# Mutating a minibinder against Bacteriovorax CheD

The starting design was a 65-residue minibinder modelled against the probable chemoreceptor glutamine deamidase CheD from Bacteriovorax.

Target sequence: MNENILCLNIGELIVTGDDVVISTTLGSCVSVCLYSSSKKTVGIIHYALPCFLENSEEGDDLRYGDRAIPILIEEMVKATKEPVTGLKAKIVGGANCFIRDSKGGLDDIGERNIEMAKKILKQFRIEIVGEHTGGDVGRKVLYYGLEGRLQVASLTKLE

Starting design: MSEEELLEAAKKAIKKNLKGKEFKAQDGRKYRLLPNGKIEDEKGNKIKRLFISYEPITKKFYIVP

Backbone model:
């Protein structure tokens, strides 16, 4: 029997206690994947840029890690009725897609996205139990509801 | 032809079709694949790499920065 698969796009958030699989694709973008084992509830966000204030572009908060990650944490607490410290996190994505010394604010986007996730999760005292980040690897991600299991496959490079 | 072989052929065709053209990627931003194989954003900044993803649910290919 085929699994129910939900697509998660840039700037989107899903929190669910359902037996579904959440699919997303990541280059320099990062997903933070939260799990409550006691409530069998997962949450995931897909953000593209680390900081809202460093970018003057208009857009919703969920495209920026410094905004999206606290929102995801709040939604998990609301859904589970449990303290933040009961949550476990996995971080995935953050490939090196851009040239470091580039003018225009694109350099190190993947690395900065990873750093933002780690910074905020540490501030909330959420344990990071897994990570598949960085490098020259684009990622196809499946995040399994109920279990909080992360499956990662590599993407083909454009040349 | 297996699904894997079909996917690889489609990826090659996409790369060939994009050469010399501007295209929009998953992040909503525009990029260009130069005739020499190098990639630039719309401001002319050099891009190290982009990725190709196939999404079976939507049956679409995506360029992933």
């Amino acid at each position: 029997m085929n699994e129910n698969i939900l697509c998660l796009n840039i700037g989107e958030l899903i929190v669910t206690g359902d037996d579904v699989v959440i699919s997303t694709t990541l280059g320099s973008c990062v997903s933070v994947c939260l799990y409550s084992s006691s409530k069998k509830t997962v949450g995931i966000i897909h953000y593209a840029l680390p900081c809202f204030l460093e970018n003057s572009e208009e857009g919703d908060d969920l495209r920026y890690g410094d905004r999206a990650i606290p929102i995801l944490i709040e939604e998990m607490v609301k859904a589970t009725k449990e303290p933040v410290t009961g949550l476990k996190a996995k971080i995935v994505g953050g490939a090196n897609c851009f040239i470091r010394d580039s003018k225009g604010g694109l350099d190190d986007i993947g690395e900065r996205n990873i750093e933002m996730a780690k910074k905020i999760l540490k501030q909330f005292r959420i344990e990071i139990v897994g990570e598949h980040t960085g490098g020259d690897v684009g990622r196809k991600v499946l995040y399994y509801g109920l279990e909080g299991r992360l499956q990662v496959a590599s993407l083909t490079k454009l040349e | 032809m297996s699904e894997e072989e079909l996917l690889e052929a489609a990826k090659k065709a996409i790369k060939k079709n994009l050469k010399g053209k501007e295209f929009k990627a998953q992040d909503g931003r525009k990029y260009r694949l130069l005739p020499n194989g190098k990639i630039e954003d719309e401001k002319g900044n050099k891009i190290k790499r982009l990725f190709i993803s196939y999404e079976p649910i939507t049956k679409k290919f995506y360029i992933v920065p």

All structures were computed, and every verdict on binding came from a prediction of interface quality, not a measurement.

The binder sat mostly against target loops. Its segment from Lys48 to Ile52 made backbone hydrogen bonds with target Cys97, Thr156 and Leu158, while binder Phe51 lay among target Gly27, Ala95, Cys97, Asp136 to Gly138 and Leu155 to Lys157. The binder's first helix ran past target Thr156 to Leu158, and its Gln26 and Pro65 reached target Thr25 and Ser28. Each variant was made from, and compared with, the best design so far, called the template.

## Leucine 50 to methionine

With leucine 50 changed to methionine, the modelled interface improved, and this variant became the template. Both residues, in a binder loop, lay against target Leu158 and bonded to its backbone. Nearby, binder Lys11 shifted its packing from target Thr156 to Leu158 and gained a hydrogen bond to the Lys157 backbone, while binder Lys15 moved its bond from Lys157 to Leu158. The more flexible methionine may have let the helix settle differently.

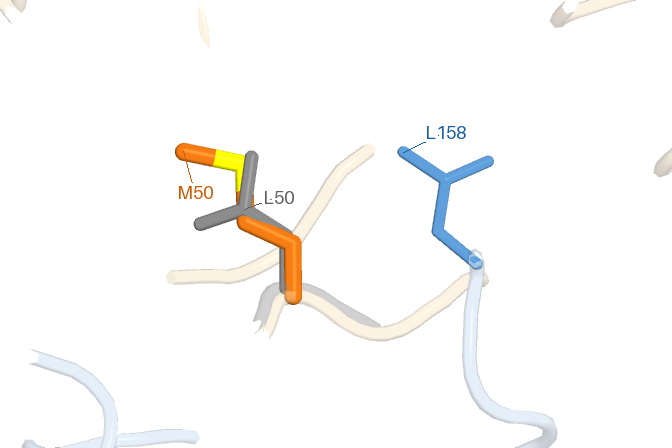
Leucine 50 to methionine, with the old side chain in gray, the new one in orange and target Leu158 in blue. These views use one predicted model apiece and draw its polar contacts as dashes; the description keeps to bonds found in a majority of the models.

## Isoleucine 63 to aspartate

Isoleucine 63 to aspartate ranked far lower. The isoleucine, on the binder's last strand, had only grazed target Leu158, yet the variant could not be placed reliably on the target. A charge in hydrophobic surroundings may have disturbed the binder's own packing.

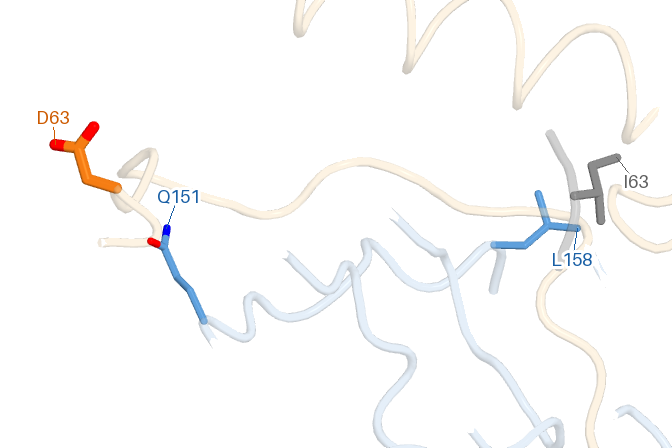
Isoleucine 63 to aspartate, overlaid on the template's pose, with target Gln151 and Leu158.

## Glutamine 26 to lysine

The modelled interface deteriorated sharply on changing glutamine 26 to lysine. This loop glutamine had rested against target Ile10 and hydrogen-bonded to the Thr25 backbone; with lysine, no dependable pose emerged. A longer, charged side chain probably could not stand in for the neutral amide.

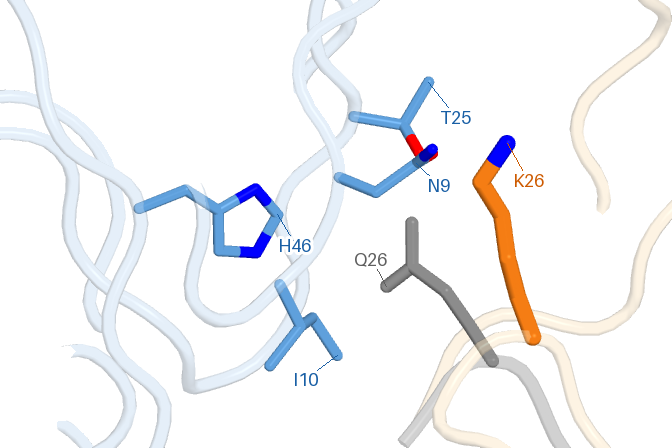
Glutamine 26 to lysine, with target Asn9, Ile10, Thr25 and His46.

## Lysine 19 to leucine, arginine 49 to lysine, methionine 50 to proline, glutamate 55 to aspartate

Together these mutations ranked far lower and left the pose uncertain. Binder Lys19 had made no steady contact, but Arg49 and Glu55 had formed salt bridges with target Asp136 and Lys140, respectively. Proline lacks an amide hydrogen and could have disrupted the backbone pairing with target Leu158, though its effect was not isolated.

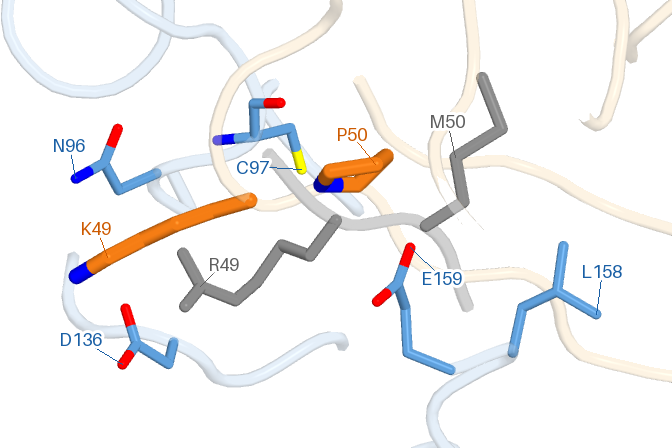
Arginine 49 to lysine and methionine 50 to proline, overlaid on the template's pose, with target Asn96, Cys97, Asp136 and Leu158.

## Glutamine 26 to asparagine

Shortening glutamine 26 to asparagine lowered the ranking. The amide remained, but it only brushed target Ile10 and Thr25 and lost the hydrogen bond. Glutamine's reach therefore seemed to matter along with its chemistry.

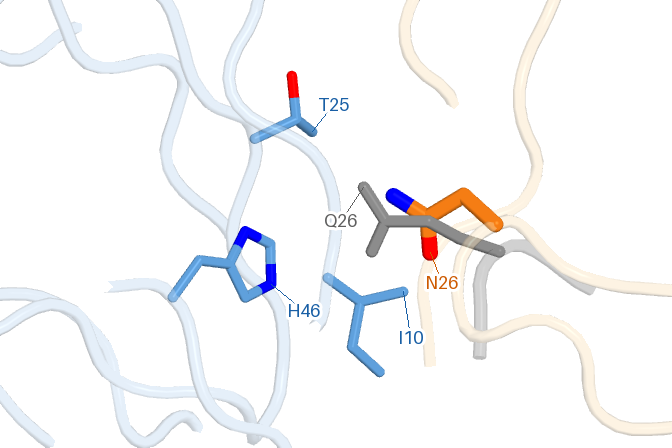
Glutamine 26 to asparagine, with target Ile10, Thr25 and His46.

## Leucine 7 to alanine

Leucine 7 to alanine ranked higher and was carried forward. Either residue, in the first helix, made only glancing contact with target Thr156. Elsewhere, binder Glu3 gained a salt bridge to target Lys140 and binder Arg29 met target Leu106, while binder Arg49 lost its salt bridge to target Asp136. Removing bulk may have allowed the helix to sit more favorably.

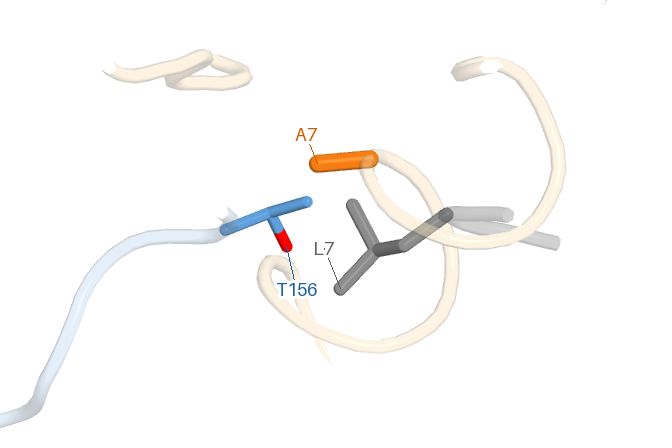
Leucine 7 to alanine, beside target Thr156.

## Tyrosine 31 to leucine, isoleucine 39 to phenylalanine, phenylalanine 51 to threonine, glutamate 55 to glutamine

With these strand mutations, the modelled interface deteriorated greatly and the binder's placement became unreliable. Binder Tyr31 and Ile39 had scarcely reached target Phe98 and Leu158, whereas Phe51 had filled a broad pocket and Glu55 had paired with target Lys140. Losing the Phe51 ring was a plausible cause, but could not be separated from the other changes.

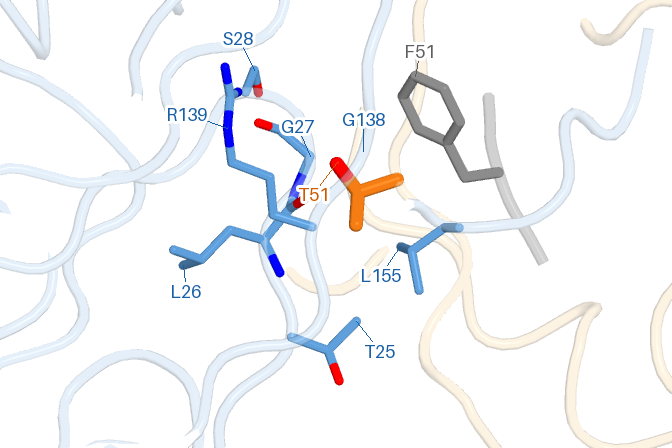
Phenylalanine 51 to threonine, overlaid on the template's pose, with target residues including Gly27, Gly138 and Leu155.

## Isoleucine 39 to serine

The ranking held about level for isoleucine 39 to serine, so the template stayed. Both side chains, on the third strand, only skimmed target Leu158. Binder Arg49 traded contacts with target Asn96 and Cys97 for contact with Lys157 and a salt bridge to Glu159, with no evident net benefit.

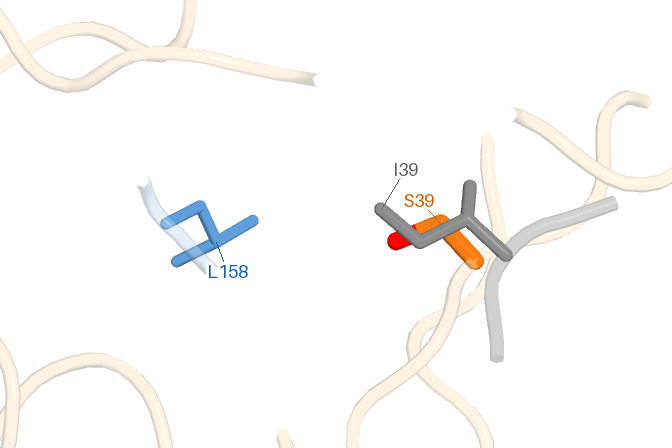
Isoleucine 39 to serine, near target Leu158.

## Lysine 15 to methionine

Lysine 15 to methionine left the ranking essentially unchanged and was not adopted at this step. The helix residue kept its contact with target Leu158 and added Glu159, and binder Glu55 met target Cys7. Binder Lys11 and Arg29 lost their contacts with target Leu158 and Leu106, perhaps cancelling those gains.

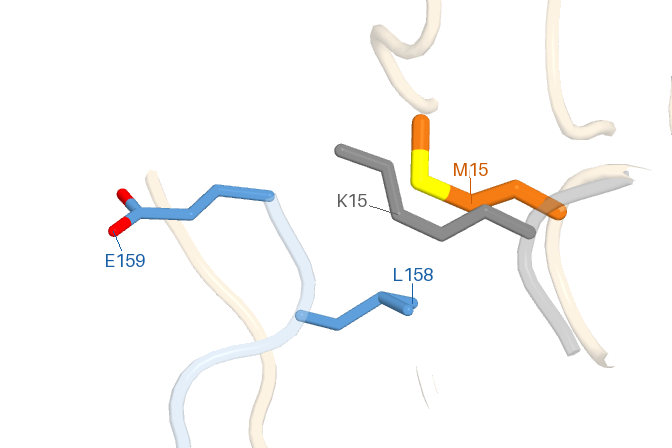
Lysine 15 to methionine, with target Leu158 and Glu159.

## Isoleucine 52 to serine

Changing isoleucine 52 to serine made the modelled interface deteriorate severely. The strand kept its backbone bond to target Thr156, but the side chain no longer leaned on Leu158. The salt bridge from binder Glu3 to target Lys140 also disappeared. Backbone pairing apparently needed the support of a larger, hydrophobic side chain.

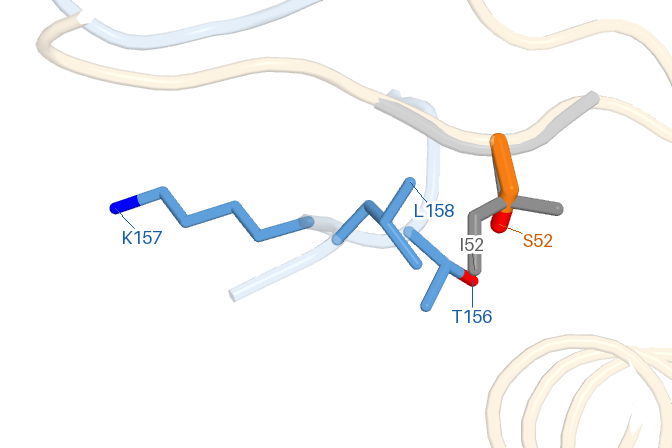
Isoleucine 52 to serine, with target Thr156, Lys157 and Leu158.

## Arginine 49 to phenylalanine

Arginine 49 to phenylalanine ranked far below the template. The loop arginine had lain against target Asn96, Cys97 and Asp136, hydrogen-bonding to the Asn96 and Cys97 backbones. The variant had no trustworthy pose, possibly because a rigid ring without hydrogen-bond donors suited this polar site poorly.

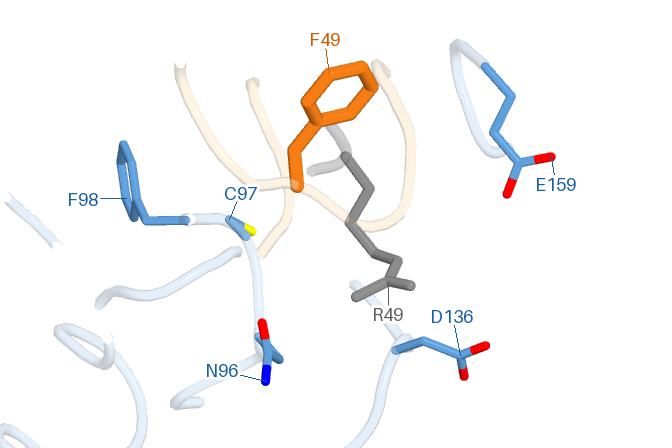
Arginine 49 to phenylalanine, overlaid on the template's pose, with target Asn96, Cys97, Phe98 and Asp136.

## Arginine 49 to glutamate

Reversing the charge, arginine 49 to glutamate, also ranked far lower. The backbone bond to target Cys97 survived, but the side chain left Asn96 and Asp136 for Lys157. New salt bridges from binder Lys15 and Lys48 to target Glu159 and Asp136 did not compensate. Like phenylalanine, glutamate lacked the positive, hydrogen-donating group that this site appeared to prefer.

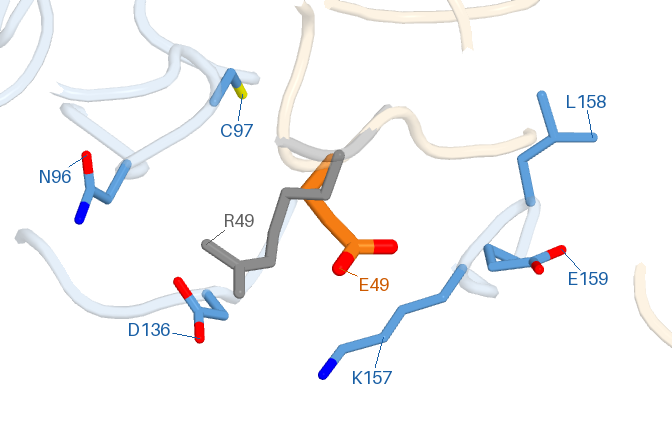
Arginine 49 to glutamate, with target Asn96, Cys97, Asp136 and Lys157 to Glu159.

## Leucine 6 to isoleucine, lysine 15 to methionine, isoleucine 52 to leucine, glutamate 55 to asparagine

The modelled interface improved with this combination, and all four mutations entered the template. Binder position 6 had no steady contact before or after. Met15 lay against target Leu158 and Glu159, Leu52 kept its backbone bond while moving its packing from target Leu158 to Thr156, and Asn55 gave up the salt bridge to target Lys140.

In the first helix, binder Glu4 gained contact with target Leu155, and both Glu4 and Glu8 gained hydrogen bonds to target Thr156. A better-seated helix may explain the gain, but no single mutation could be credited.

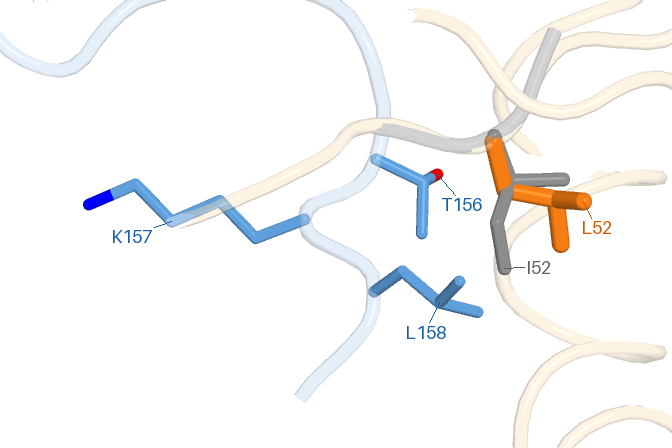
Isoleucine 52 to leucine, with target Thr156, Lys157 and Leu158.

## Glutamine 26 to phenylalanine, arginine 49 to aspartate, methionine 50 to valine, leucine 52 to valine

This variant ranked much lower, and its position on the target was unresolved. It removed the amide that bonded to target Thr25 and put an acid where binder Arg49 had again been paired with target Asp136. The valines shortened side chains along the segment bonded to target Leu158 and Thr156. Any of these changes could have contributed.

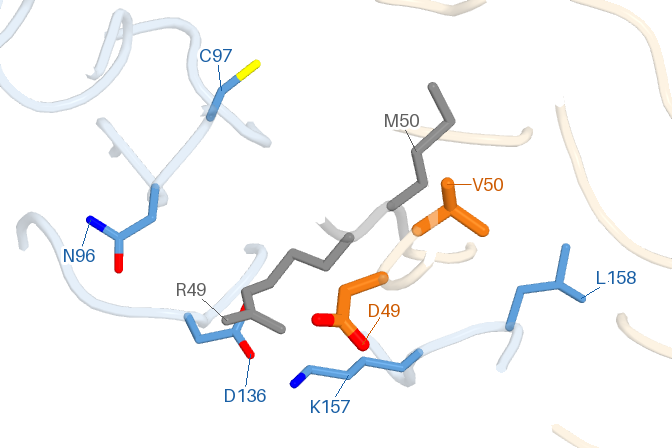
Arginine 49 to aspartate and methionine 50 to valine, with target Asn96, Cys97, Asp136, Lys157 and Leu158.

## Alanine 7 to leucine

When alanine 7 was returned to leucine, the modelled interface deteriorated. Contact with target Thr156 remained marginal, but binder Glu3 lost its salt bridge to target Lys140, and binder Glu4 lost its contacts with target Leu155 and Thr156. This mirrored the earlier change to alanine, suggesting that a small residue here helped its neighbors reach the target.

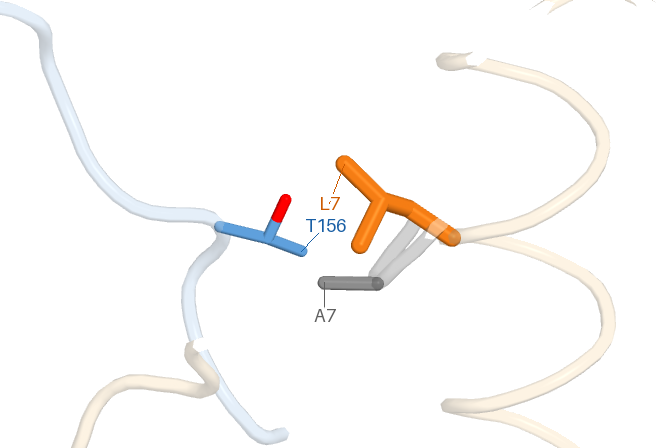
Alanine 7 to leucine, beside target Thr156.

## Phenylalanine 51 to tyrosine

Phenylalanine 51 to tyrosine ranked lower. The ring kept the same pocket neighbors and added hydrogen bonds to target Asp136 and the Val137 backbone. However, binder Arg49 lost its bond to target Asn96 and its packing against Cys97, turning toward Lys157 and Glu159. A similar shift had cost nothing with serine 39, so the penalty may instead have come from accommodating a hydroxyl in the pocket.

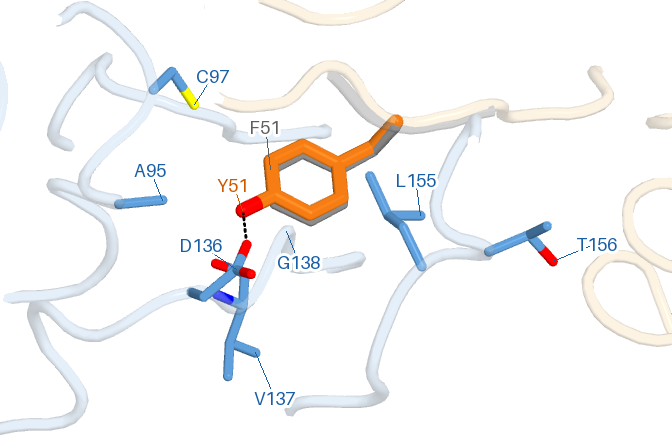
Phenylalanine 51 to tyrosine, with target Ala95, Cys97, Asp136 to Gly138, Leu155 and Thr156.

## Glutamate 4 to asparagine, glutamine 26 to tyrosine, arginine 49 to tyrosine, proline 65 to tryptophan

The modelled interface deteriorated steeply under these mutations, leaving no credible pose. Binder Glu4, Gln26, Arg49 and Pro65 had hydrogen-bonded to the target backbone at Thr156, Thr25, Asn96 and Ser28, respectively. Bulky aromatics in the binder's loops may have disturbed several of these attachments at once.

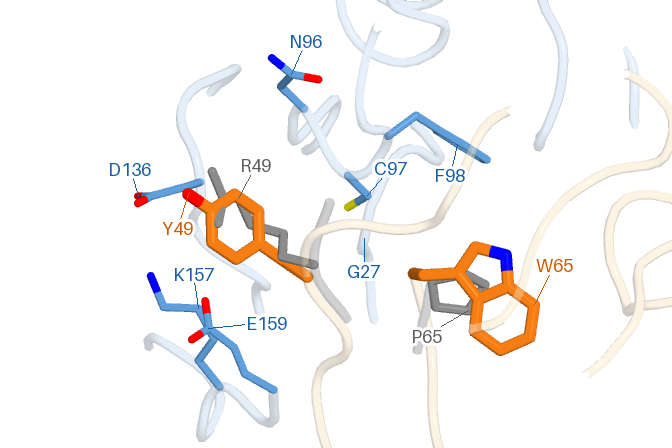
Arginine 49 to tyrosine and proline 65 to tryptophan, with target residues including Gly27, Asn96, Cys97 and Asp136.

## Glutamate 4 to valine, alanine 7 to phenylalanine, methionine 15 to isoleucine, leucine 52 to histidine

A far lower ranking followed this set, and the binder could not be docked with confidence. Binder Glu4 and Leu52 had engaged target Thr156, and Met15 had covered target Leu158 and Glu159. Added bulk at position 7 and polarity at position 52 echoed earlier losses, though neither was isolated here.

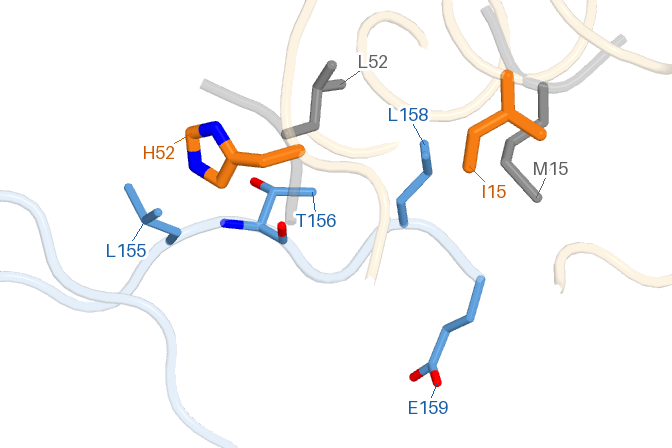
Leucine 52 to histidine and methionine 15 to isoleucine, overlaid on the template's pose, with target Leu155, Thr156, Leu158 and Glu159.

## Methionine 15 to isoleucine, lysine 43 to asparagine, lysine 48 to glycine, methionine 50 to leucine

These mutations ranked far lower and gave no well-defined complex. Binder Lys43 had lacked a steady contact, Met15 and Met50 had engaged target Leu158, and Lys48 had bonded to the target Cys97 backbone while resting against Phe98. Leucine at position 50 had been compatible with the starting pose, so loosening of the loop by glycine was a reasonable, though unproven, explanation.

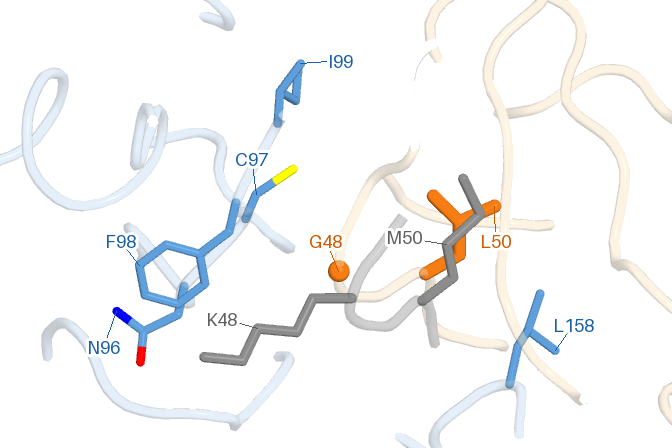
Methionine 50 to leucine and lysine 48 to glycine, with target Asn96 to Ile99 and Leu158.

## The final design and what the target favored

The best design was the template that combined leucine 50 to methionine and leucine 7 to alanine with the joint change of leucine 6 to isoleucine, lysine 15 to methionine, isoleucine 52 to leucine and glutamate 55 to asparagine. It ranked far higher than the start, and its interface was predicted with confidence.

Final design: MSEEEIAEAAKKAIMKNLKGKEFKAQDGRKYRLLPNGKIEDEKGNKIKRMFLSYNPITKKFYIVP

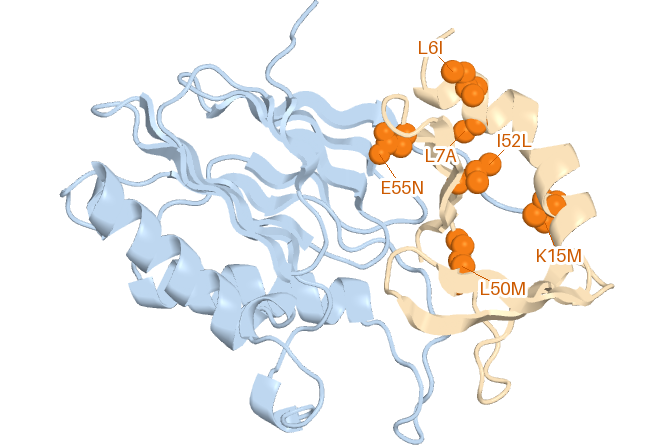
The final complex, with the target in pale blue, the binder in pale orange and side chains that differ from the start as orange spheres.

The predictions favored a binder whose residues 48 to 52 paired with the target backbone at Cys97, Thr156 and Leu158. Within that segment they preferred arginine at 49 beside target Asn96 and Asp136, methionine over leucine at 50, phenylalanine in the pocket at 51, and a hydrophobic leucine or isoleucine at 52. Around it, they favored glutamine at 26 to reach target Thr25, isoleucine over a charge at 63, and a small residue at 7, which appeared to help binder Glu3 and Glu4 reach target Lys140 and Thr156. Serine at 39 and methionine at 15 were each tolerated alone.

The changes to avoid, by these predictions, were an acid or aromatic at 49, serine at 52, aspartate at 63, a shorter or charged residue at 26, and bulk at 7. Tyrosine at 51 was also disfavored despite its extra hydrogen bonds, so added contacts alone did not guarantee a better modelled interface.